Shaping a nanobody against a META domain protein

A phenylalanine stands out at this binding site. It sits beside a leucine on one of the target's strands, forming an oily patch on a surface otherwise rich in arginines and glutamates. The target is a META domain-containing protein from Kribbella, and the sequence here may be just one domain of it.

Target sequence: MTLVYGPLIGGEGSPLGKTYLSVAVTEDDVERELVPGTRIRVEIRKDGVLIARAGCNELSGGIMLDDGVLRFERAIQTQMGCGPEFEAQDDWLMRLLLDEPEWSVEGDTLTLIDGGTTIVLLDRRFAEPDLPLDGTTWTIESVVRGGLFQHYFGVGPATLTLDGTEASGSTGSSPFIATVTRDNDTLTFTDLTVAPGHPTALEEAVLESLRTPLTYTIESNHLKLRGPTRTAGLNLKAPRPEGTPYPSF

The binder is a nanobody of 121 residues, with three variable loops (CDR1, CDR2 and CDR3) on a supporting framework.

Starting design: QVQLVESGGGMVQPGGSLRLSCAASGFNVEYVNVSWVRRAPGKGPEWVSTILAEDGEKGYAESVEGRFTISRDNAKNTLYLQMNSLKPEDTALYYCAKENNDFYDPEFDYWGQGTQVTVSS

Computed backbone of the complex, before any changes:
Amino acid sequence: MTLVYGPLIGGEGSPLGKTYLSVAVTEDDVERELVPGTRIRVEIRKDGVLIARAGCNELSGGIMLDDGVLRFERAIQTQMGCGPEFEAQDDWLMRLLLDEPEWSVEGDTLTLIDGGTTIVLLDRRFAEPDLPLDGTTWTIESVVRGGLFQHYFGVGPATLTLDGTEASGSTGSSPFIATVTRDNDTLTFTDLTVAPGHPTALEEAVLESLRTPLTYTIESNHLKLRGPTRTAGLNLKAPRPEGTPYPSF
Amino acid sequence: QVQLVESGGGMVQPGGSLRLSCAASGFNVEYVNVSWVRRAPGKGPEWVSTILAEDGEKGYAESVEGRFTISRDNAKNTLYLQMNSLKPEDTALYYCAKENNDFYDPEFDYWGQGTQVTVSS
Repeated sequence: MTLVYGPLIGGEGSPLGKTYLSVAVTEDDVERELVPGTRIRVEIRKDGVLIARAGCNELSGGIMLDDGVLRFERAIQTQMGCGPEFEAQDDWLMRLLLDEPEWSVEGDTLTLIDGGTTIVLLDRRFAEPDLPLDGTTWTIESVVRGGLFQHYFGVGPATLTLDGTEASGSTGSSPFIATVTRDNDTLTFTDLTVAPGHPTALEEAVLESLRTPLTYTIESNHLKLRGPTRTAGLNLKAPRPEGTPYPSF
Repeated sequence: QVQLVESGGGMVQPGGSLRLSCAASGFNVEYVNVSWVRRAPGKGPEWVSTILAEDGEKGYAESVEGRFTISRDNAKNTLYLQMNSLKPEDTALYYCAKENNDFYDPEFDYWGQGTQVTVSS
């Protein structure tokens, strides 16, 4: 006996609250080559804000999705200089979004169509699944120190790996171990033991962040750790997982 | 182009109040995390407060908690800092700063020129 309730629900009906990564772009049925090493990322918040990147600058604005057409309003693009091919790709995406493209969602796929141009995007969670918190060796890219971001520099890579209740890593110059406990998304590090050495001020900032309870967030191969007032934290990265379905353009 | 222009600084006695404004252009204050950062004479930058884009959650440095209130007016595209119960230690050049929306490499990518607050005892 099969029970059928109302219309099909899930990603098929709405792109709201989702992030999408491009997997194919065509113009007049011919593949359009994106700038090498780039891809289109489109985040659509539940409150109707669209945030996109095509390689360099951030595009953002409000959207309405009525009648299968995306209207992109009060759109703004940042003005970082990344080179003419990146700037041209940013401008191309902005023009497409402003030209009221048709949109459709089928399963985990969002399709945008503007005239002869089609962008096919896949839900980020399927295109680039989050790496597990445990078992991944995370490399520290930057430190939140007193509410400010500082890029990490050191003699060697600073790392963090979690395995159950065990945490281990390095500040760059000094290996460390600790006990980690979890309460939902909050990590607490205790019994932090650091090998003898001469840590830099930035290496000490890494350790100071670990002495604060940290809430974690993962997107793909990136990990953010943030203290309760956001005055402490770490931004970490791991190697992109093999077998990611997202094509390289 | 992205611009942030602070105003509302001045001289005030301890216990007084000031309201700082940061007029933004080239981006929407509603869509990104925006912050107040201050630099006291002879010191490095000190984070003061942030308002988050998506849910409007607010964070404050311990030294200002309970005395300062961050807010934004999305229609005017303006960030505010209401400063009450001011102390001589609050004397600084106050900047507003924009975070990027890059989960992969978060940073403050644009800053204003700052507005001076002086609290004299």

Residues are numbered sequentially along each chain, not by an antibody scheme. At the start, the binder's framework and CDR3 surround the oily patch, target L148 and F149. CDR3 also reaches target E58 and the stretch from T217 to K224, while CDR1 lies near target R74 and CDR2 meets target R230.

Every structure and every change in binding described here is computed by a model, not measured. Each round edits the best design so far, called the working design, and is compared with it.

Round 1. What does F27Y/E30I do in CDR1? Binder F27 only grazes target I76, and binder E30 sits close to a like charge, target D47.

Result: Predicted affinity decreases. The model cannot place the variant with confidence, so its contacts offer no explanation. Removing an apparent charge repulsion is not enough to make this pair favorable.

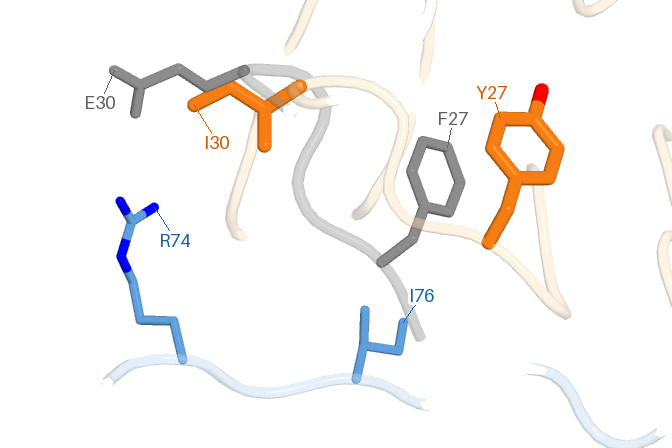
F27Y/E30I near target R74 and I76, with old side chains in gray, new ones in orange and target residues in blue. Each close-up shows one of several predicted models, with close polar atoms joined by dashes; the description keeps to bonds found in a majority of the models.

Round 2. How does N101T fare in CDR3? The asparagine rests against target I51 and E58, and hydrogen bonds to E58 through both its side chain and its backbone.

Result: The edit is predicted to impair binding severely, and no reliable pose emerges. Threonine is also polar, but it branches close to the backbone and lacks the amide, so it may be unable to reproduce those bonds.

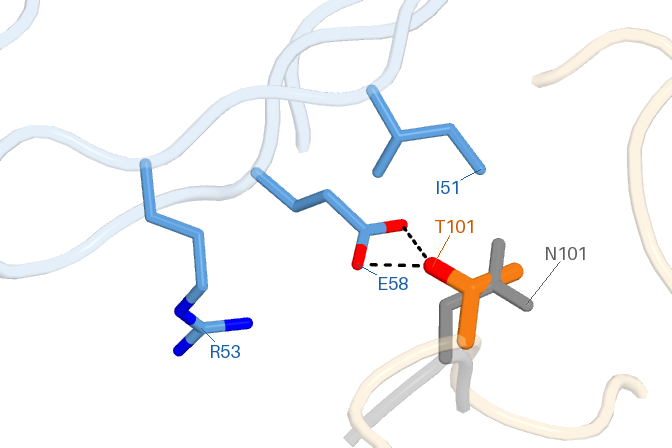
N101T beside target I51, R53 and E58.

Round 3. What happens with Y110Q, at the end of CDR3? The tyrosine makes only light contact with target Q79 and M80.

Result: The variant is less likely to bind, by the model, and its placement is uncertain. So faint a contact hardly explains the loss, though the ring might help support the binder's own loop.

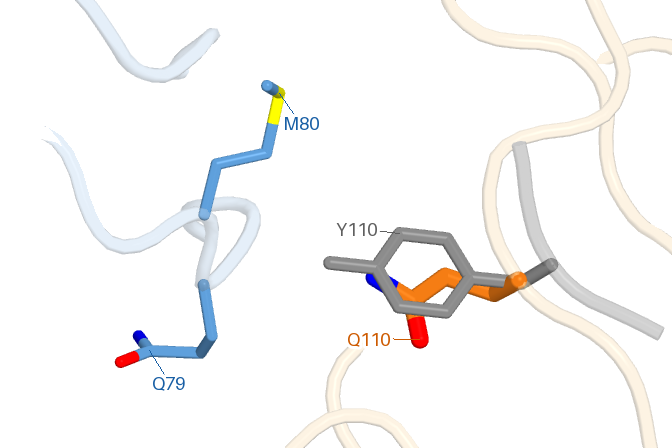
Y110Q beside target Q79 and M80.

Round 4. What about V32I/F103L, which keeps both positions hydrophobic? V32 in CDR1 brushes target E58, while F103 in CDR3 nestles among target T217, I218, E219, H222 and K224.

Result: The modelled interface deteriorates, leaving no dependable pose. Leucine probably covers less of that broad surface than a flat ring does, but the edit at position 32 could also contribute.

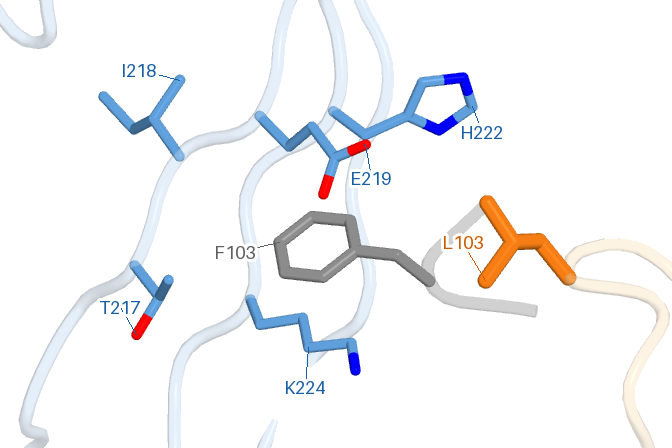
F103L laid onto the earlier design's pose, among target T217, I218, E219, H222 and K224.

Round 5. What comes of adding a ring to CDR1 with G26F? The glycine lies at the edge of the interface, just reaching target I76 and Q77.

Result: Predicted affinity falls, and the model settles on no clear arrangement. Glycine permits backbone shapes that other residues resist, so the edit may distort the loop, or the ring may simply lack room.

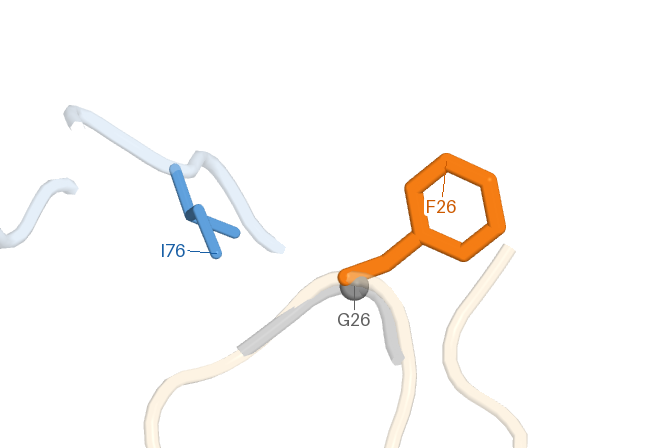
G26F laid onto the earlier design's pose, near target I76.

Round 6. How does the model judge Y31A/N101D? Y31 in CDR1 lies across target V49, S60 and G61, and hydrogen bonds to R74 and the backbone of G62. Binder N101 holds its bonds to target E58.

Result: The pair is predicted to impair binding, with no trustworthy pose to inspect. Alanine removes a broad packing surface, and aspartate would bring a negative charge toward target E58. Either could be responsible.

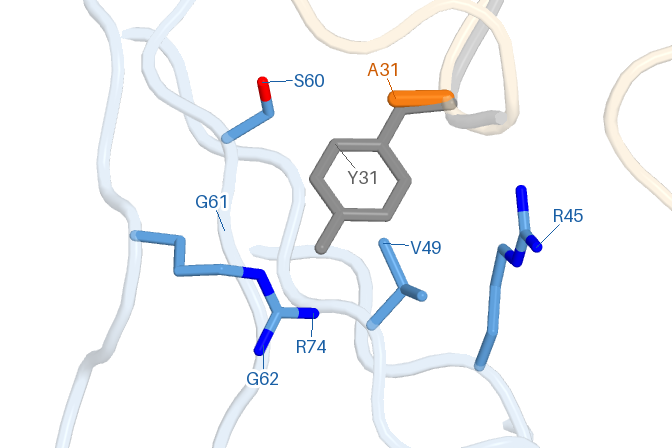
Y31A laid onto the earlier design's pose, with target V49, S60, G61, G62 and R74.

Round 7. What follows from the aromatic pair E54W/N101F? E54 in CDR2 skims target R45 and D47, and binder N101 sits against target I51 and E58.

Result: Predicted affinity decreases sharply, and the variant's position is unresolved. A phenylalanine side chain cannot hydrogen bond to target E58, which fits the loss seen with threonine, although the bulky tryptophan may share the blame.

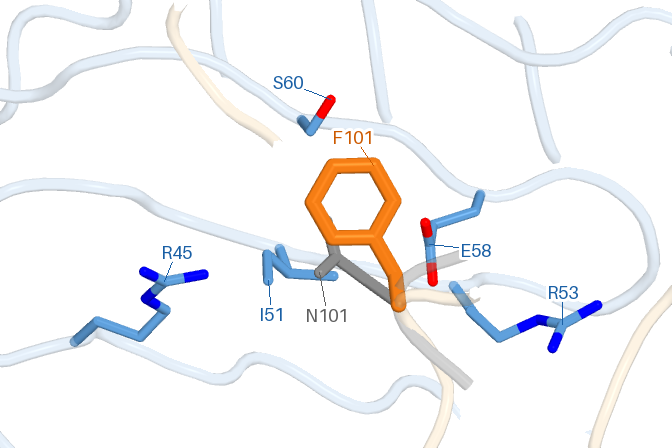
N101F among target R45, I51, R53, E58 and S60.

Round 8. Does it matter if N100Q lengthens a CDR3 amide by one carbon? The asparagine has only glancing contact with target R53 and E58.

Result: By the model, this variant is less likely to bind. It has no convincing pose, and the old contacts do not explain the change. The starting sequence remains the working design.

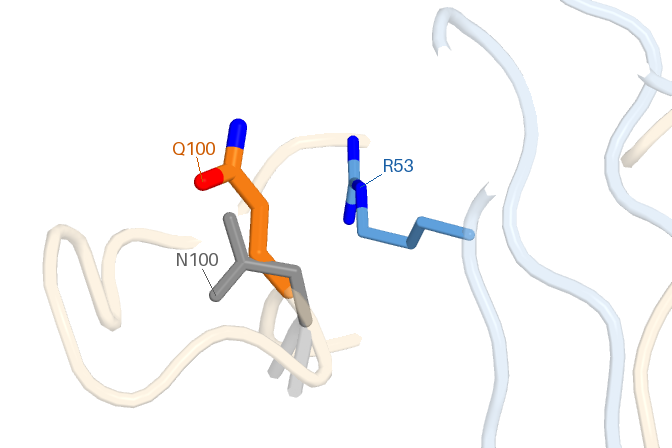
N100Q beside target R53.

Round 9. What does N28F do in CDR1? The asparagine makes a hydrogen bond to the backbone of target R74.

Result: Predicted affinity increases greatly, and N28F enters the working design. The ring gives up the hydrogen bond and packs against target R74 and I76. Nearby, binder Y31 gains contact with target I76, a hydrogen bond to the backbone of R74, and another from its own backbone to R45. Arginine has a long hydrocarbon stem beneath its charge, so R74 and I76 together probably offer a good seat for a ring, which may in turn settle the rest of CDR1.

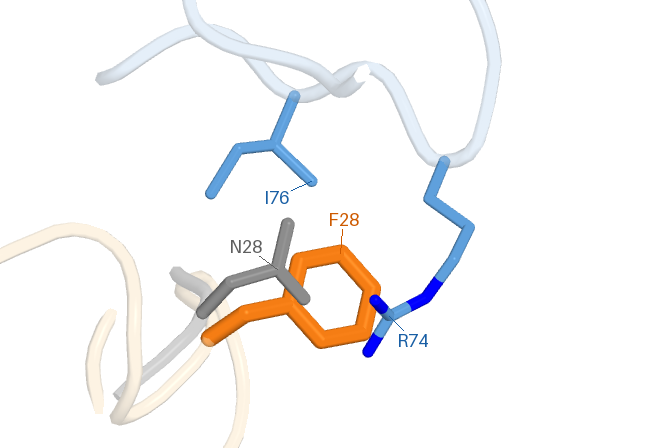
N28F beside target R74 and I76.

Round 10. How does E30D/L52W fare? In the working design, E30 in CDR1 now forms a salt bridge with target R74, and L52 in CDR2 leans on target R230.

Result: The modelled interface improves, and both edits are carried forward. The shorter D30 keeps the salt bridge, W52 still lies against target R230, and binder D55 gains a salt bridge to that arginine. Binder E99 loses its own bridge to R230, while binder Y31 and E54 lose packing with target I76 and R45, respectively. Tryptophan's broad, electron-rich face suits an arginine and may explain the gain, but neither edit is tested alone.

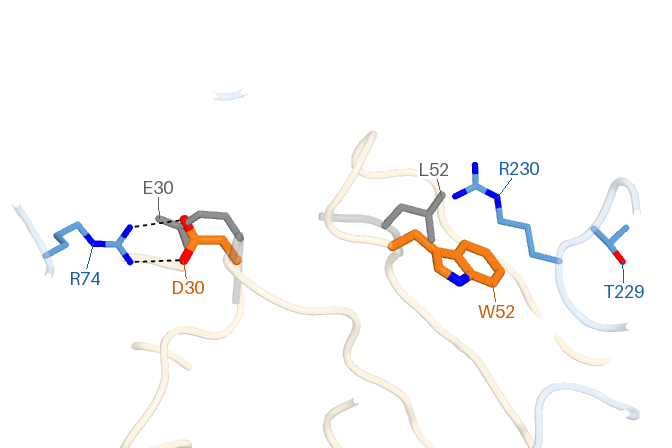
E30D/L52W with target R74, T229 and R230.

Round 11. What happens when F27H/Y31Q makes CDR1 more polar? Binder F27 is barely in reach of target I76. Binder Y31 covers target V49, S60, G61 and R74, hydrogen bonds to the backbones of G62 and R74, and bonds through its own backbone to R45.

Result: The edits are predicted to impair binding. H27 now presses on target I76, and binder E57 meets target R230. Q31, however, keeps only the packing with target V49 and G61 and the bond to the R74 backbone. The missing tyrosine ring is a plausible cause, though the histidine may also matter.

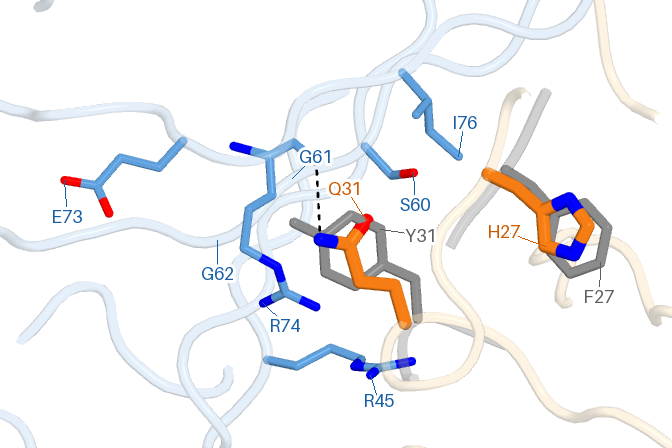
F27H/Y31Q with target R45, S60, G61, G62, R74 and I76.

Round 12. What is the effect of F28M/N101D? Binder F28 rests on target R74 and I76, while binder N101 touches target I51 and E58 and hydrogen bonds to the latter.

Result: Predicted affinity drops. Methionine keeps the same partners as the ring it replaces. D101 still touches target I51, but loses the hydrogen bond and sits near the negative charges of target E43 and E58. Repulsion is the likelier explanation, although a cost from methionine cannot be excluded.

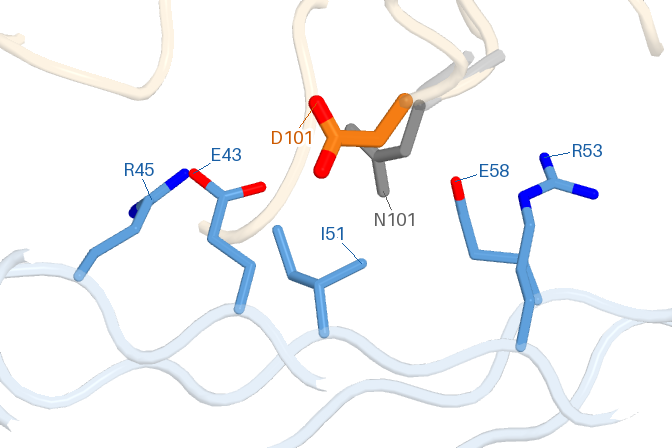
N101D among target E43, R45, I51, R53 and E58.

Round 13. What changes when Y31F removes just a hydroxyl? The tyrosine spans target V49, S60, G61 and R74, with hydrogen bonds to the backbones of G62 and R74.

Result: Predicted affinity is about the same, and the working design keeps tyrosine. F31 loses those hydrogen bonds but preserves all the packing and the backbone bond to target R45. This suggests that the ring does most of the work, perhaps because the hydroxyl bonds about as well to water as to the target.

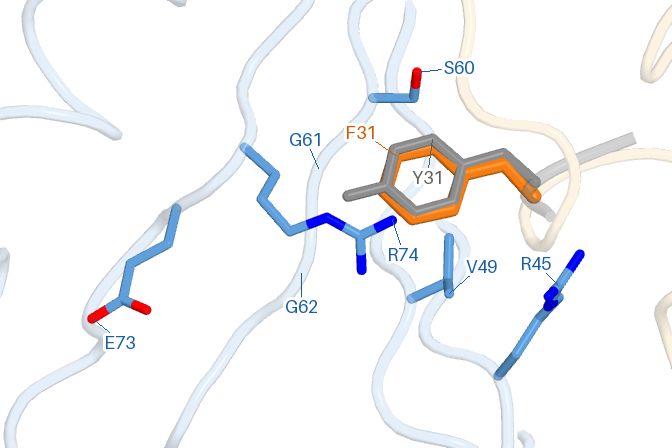
Y31F with target R45, V49, S60, G61, G62 and R74.

Round 14. How does a positive charge in CDR3 fare with N101R? The asparagine it replaces is tucked against target I51 and hydrogen bonded to target E58.

Result: The model finds the variant less likely to bind. R101 forms a salt bridge with target E43 and packs against I51 and E58, but the hydrogen bond to E58 is gone. Binder E57 gains a salt bridge to target R230, and the backbone of binder F103 bonds to target K224. Meanwhile, binder V37, E99 and P106 lose contact with target L148, F149 and N235, respectively. Making room for the long side chain may loosen the binder's hold on the oily patch.

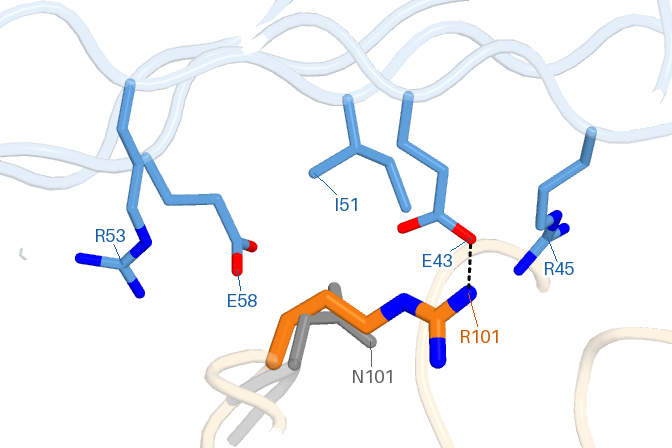
N101R among target E43, R45, I51, R53 and E58.

Round 15. What about a negative charge in CDR1, with Y31D? The tyrosine lies over target V49, S60, G61 and R74, and has hydrogen bonds with R45, G62 and R74.

Result: The modelled interface deteriorates badly. D31 retains only its backbone bond to target R45, and a new contact between binder Q1 and target Q79 does not compensate. Despite the arginines nearby, aspartate forms no salt bridge. Set beside the neutral phenylalanine edit, this points to lost ring packing, possibly compounded by the cost of shielding a charge from water.

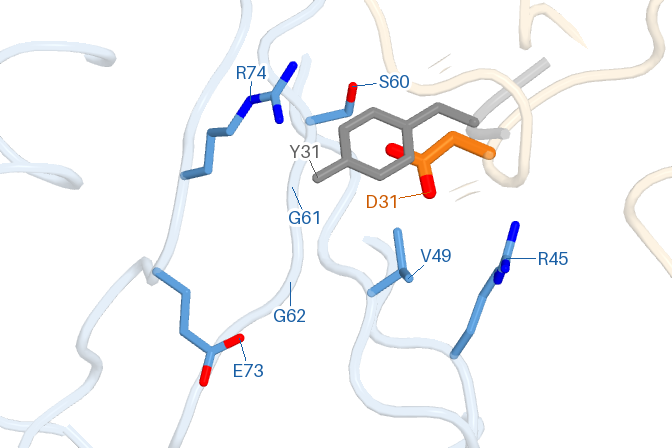
Y31D with target R45, V49, S60, G61, G62 and R74.

Round 16. What does removing a CDR3 side chain with E107G do? The glutamate lies against target F149.

Result: The edit is predicted to improve binding and joins the working design. Glycine hardly touches target F149, but binder P106 gains packing with target K224, and binder E57 forms a salt bridge with target R230. A carboxylate is a poor partner for an oily ring, so its removal may be a relief. Glycine's flexibility might also let the loop fit more closely.

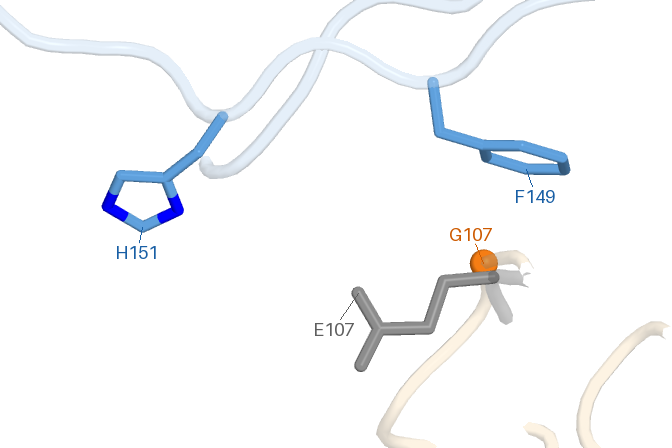
E107G beside target F149 and H151.

The best design of the series is N28F/E30D/L52W/E107G. Its predicted affinity is far higher than that of the starting design, and the model is confident about its interface.

Final design: QVQLVESGGGMVQPGGSLRLSCAASGFFVDYVNVSWVRRAPGKGPEWVSTIWAEDGEKGYAESVEGRFTISRDNAKNTLYLQMNSLKPEDTALYYCAKENNDFYDPGFDYWGQGTQVTVSS

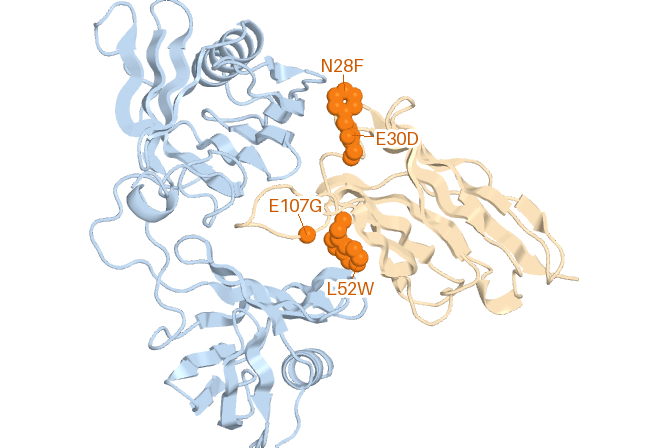
The whole final complex, with the target in pale blue, the binder in pale orange and the side chains that differ from the start as orange spheres.

So what does this target want from a binder? In CDR1, the predictions favor aromatic rings at binder position 28, against target R74 and I76, and at position 31, across target V49, S60 and G61. Tyrosine and phenylalanine serve about equally at 31. The predictions also favor binder D30 and W52 as a pair, which leaves target R74 and R230 each with a ring to pack against and acidic partners: binder D30 for R74, and D55 and E57 for R230.

In CDR3, the model prefers a small, neutral amide at position 101 to hydrogen bond with target E58, and glycine over glutamate at 107. The ring of binder F103, helped by Y104, covers the target stretch from T217 to K224, though F103 is only changed alongside another edit. The patch at target L148 and F149 is enclosed mostly by hydrophobic binder residues, V37, P45, W47, P106 and F108, whose importance is inferred from contacts alone.

The predictions argue against trading the ring at binder position 31 for a small or polar side chain, and against a branched, bulky or charged residue at 101. They also counsel care at positions 26, 100 and 110, where residues that scarcely touch the target still lose predicted affinity when edited.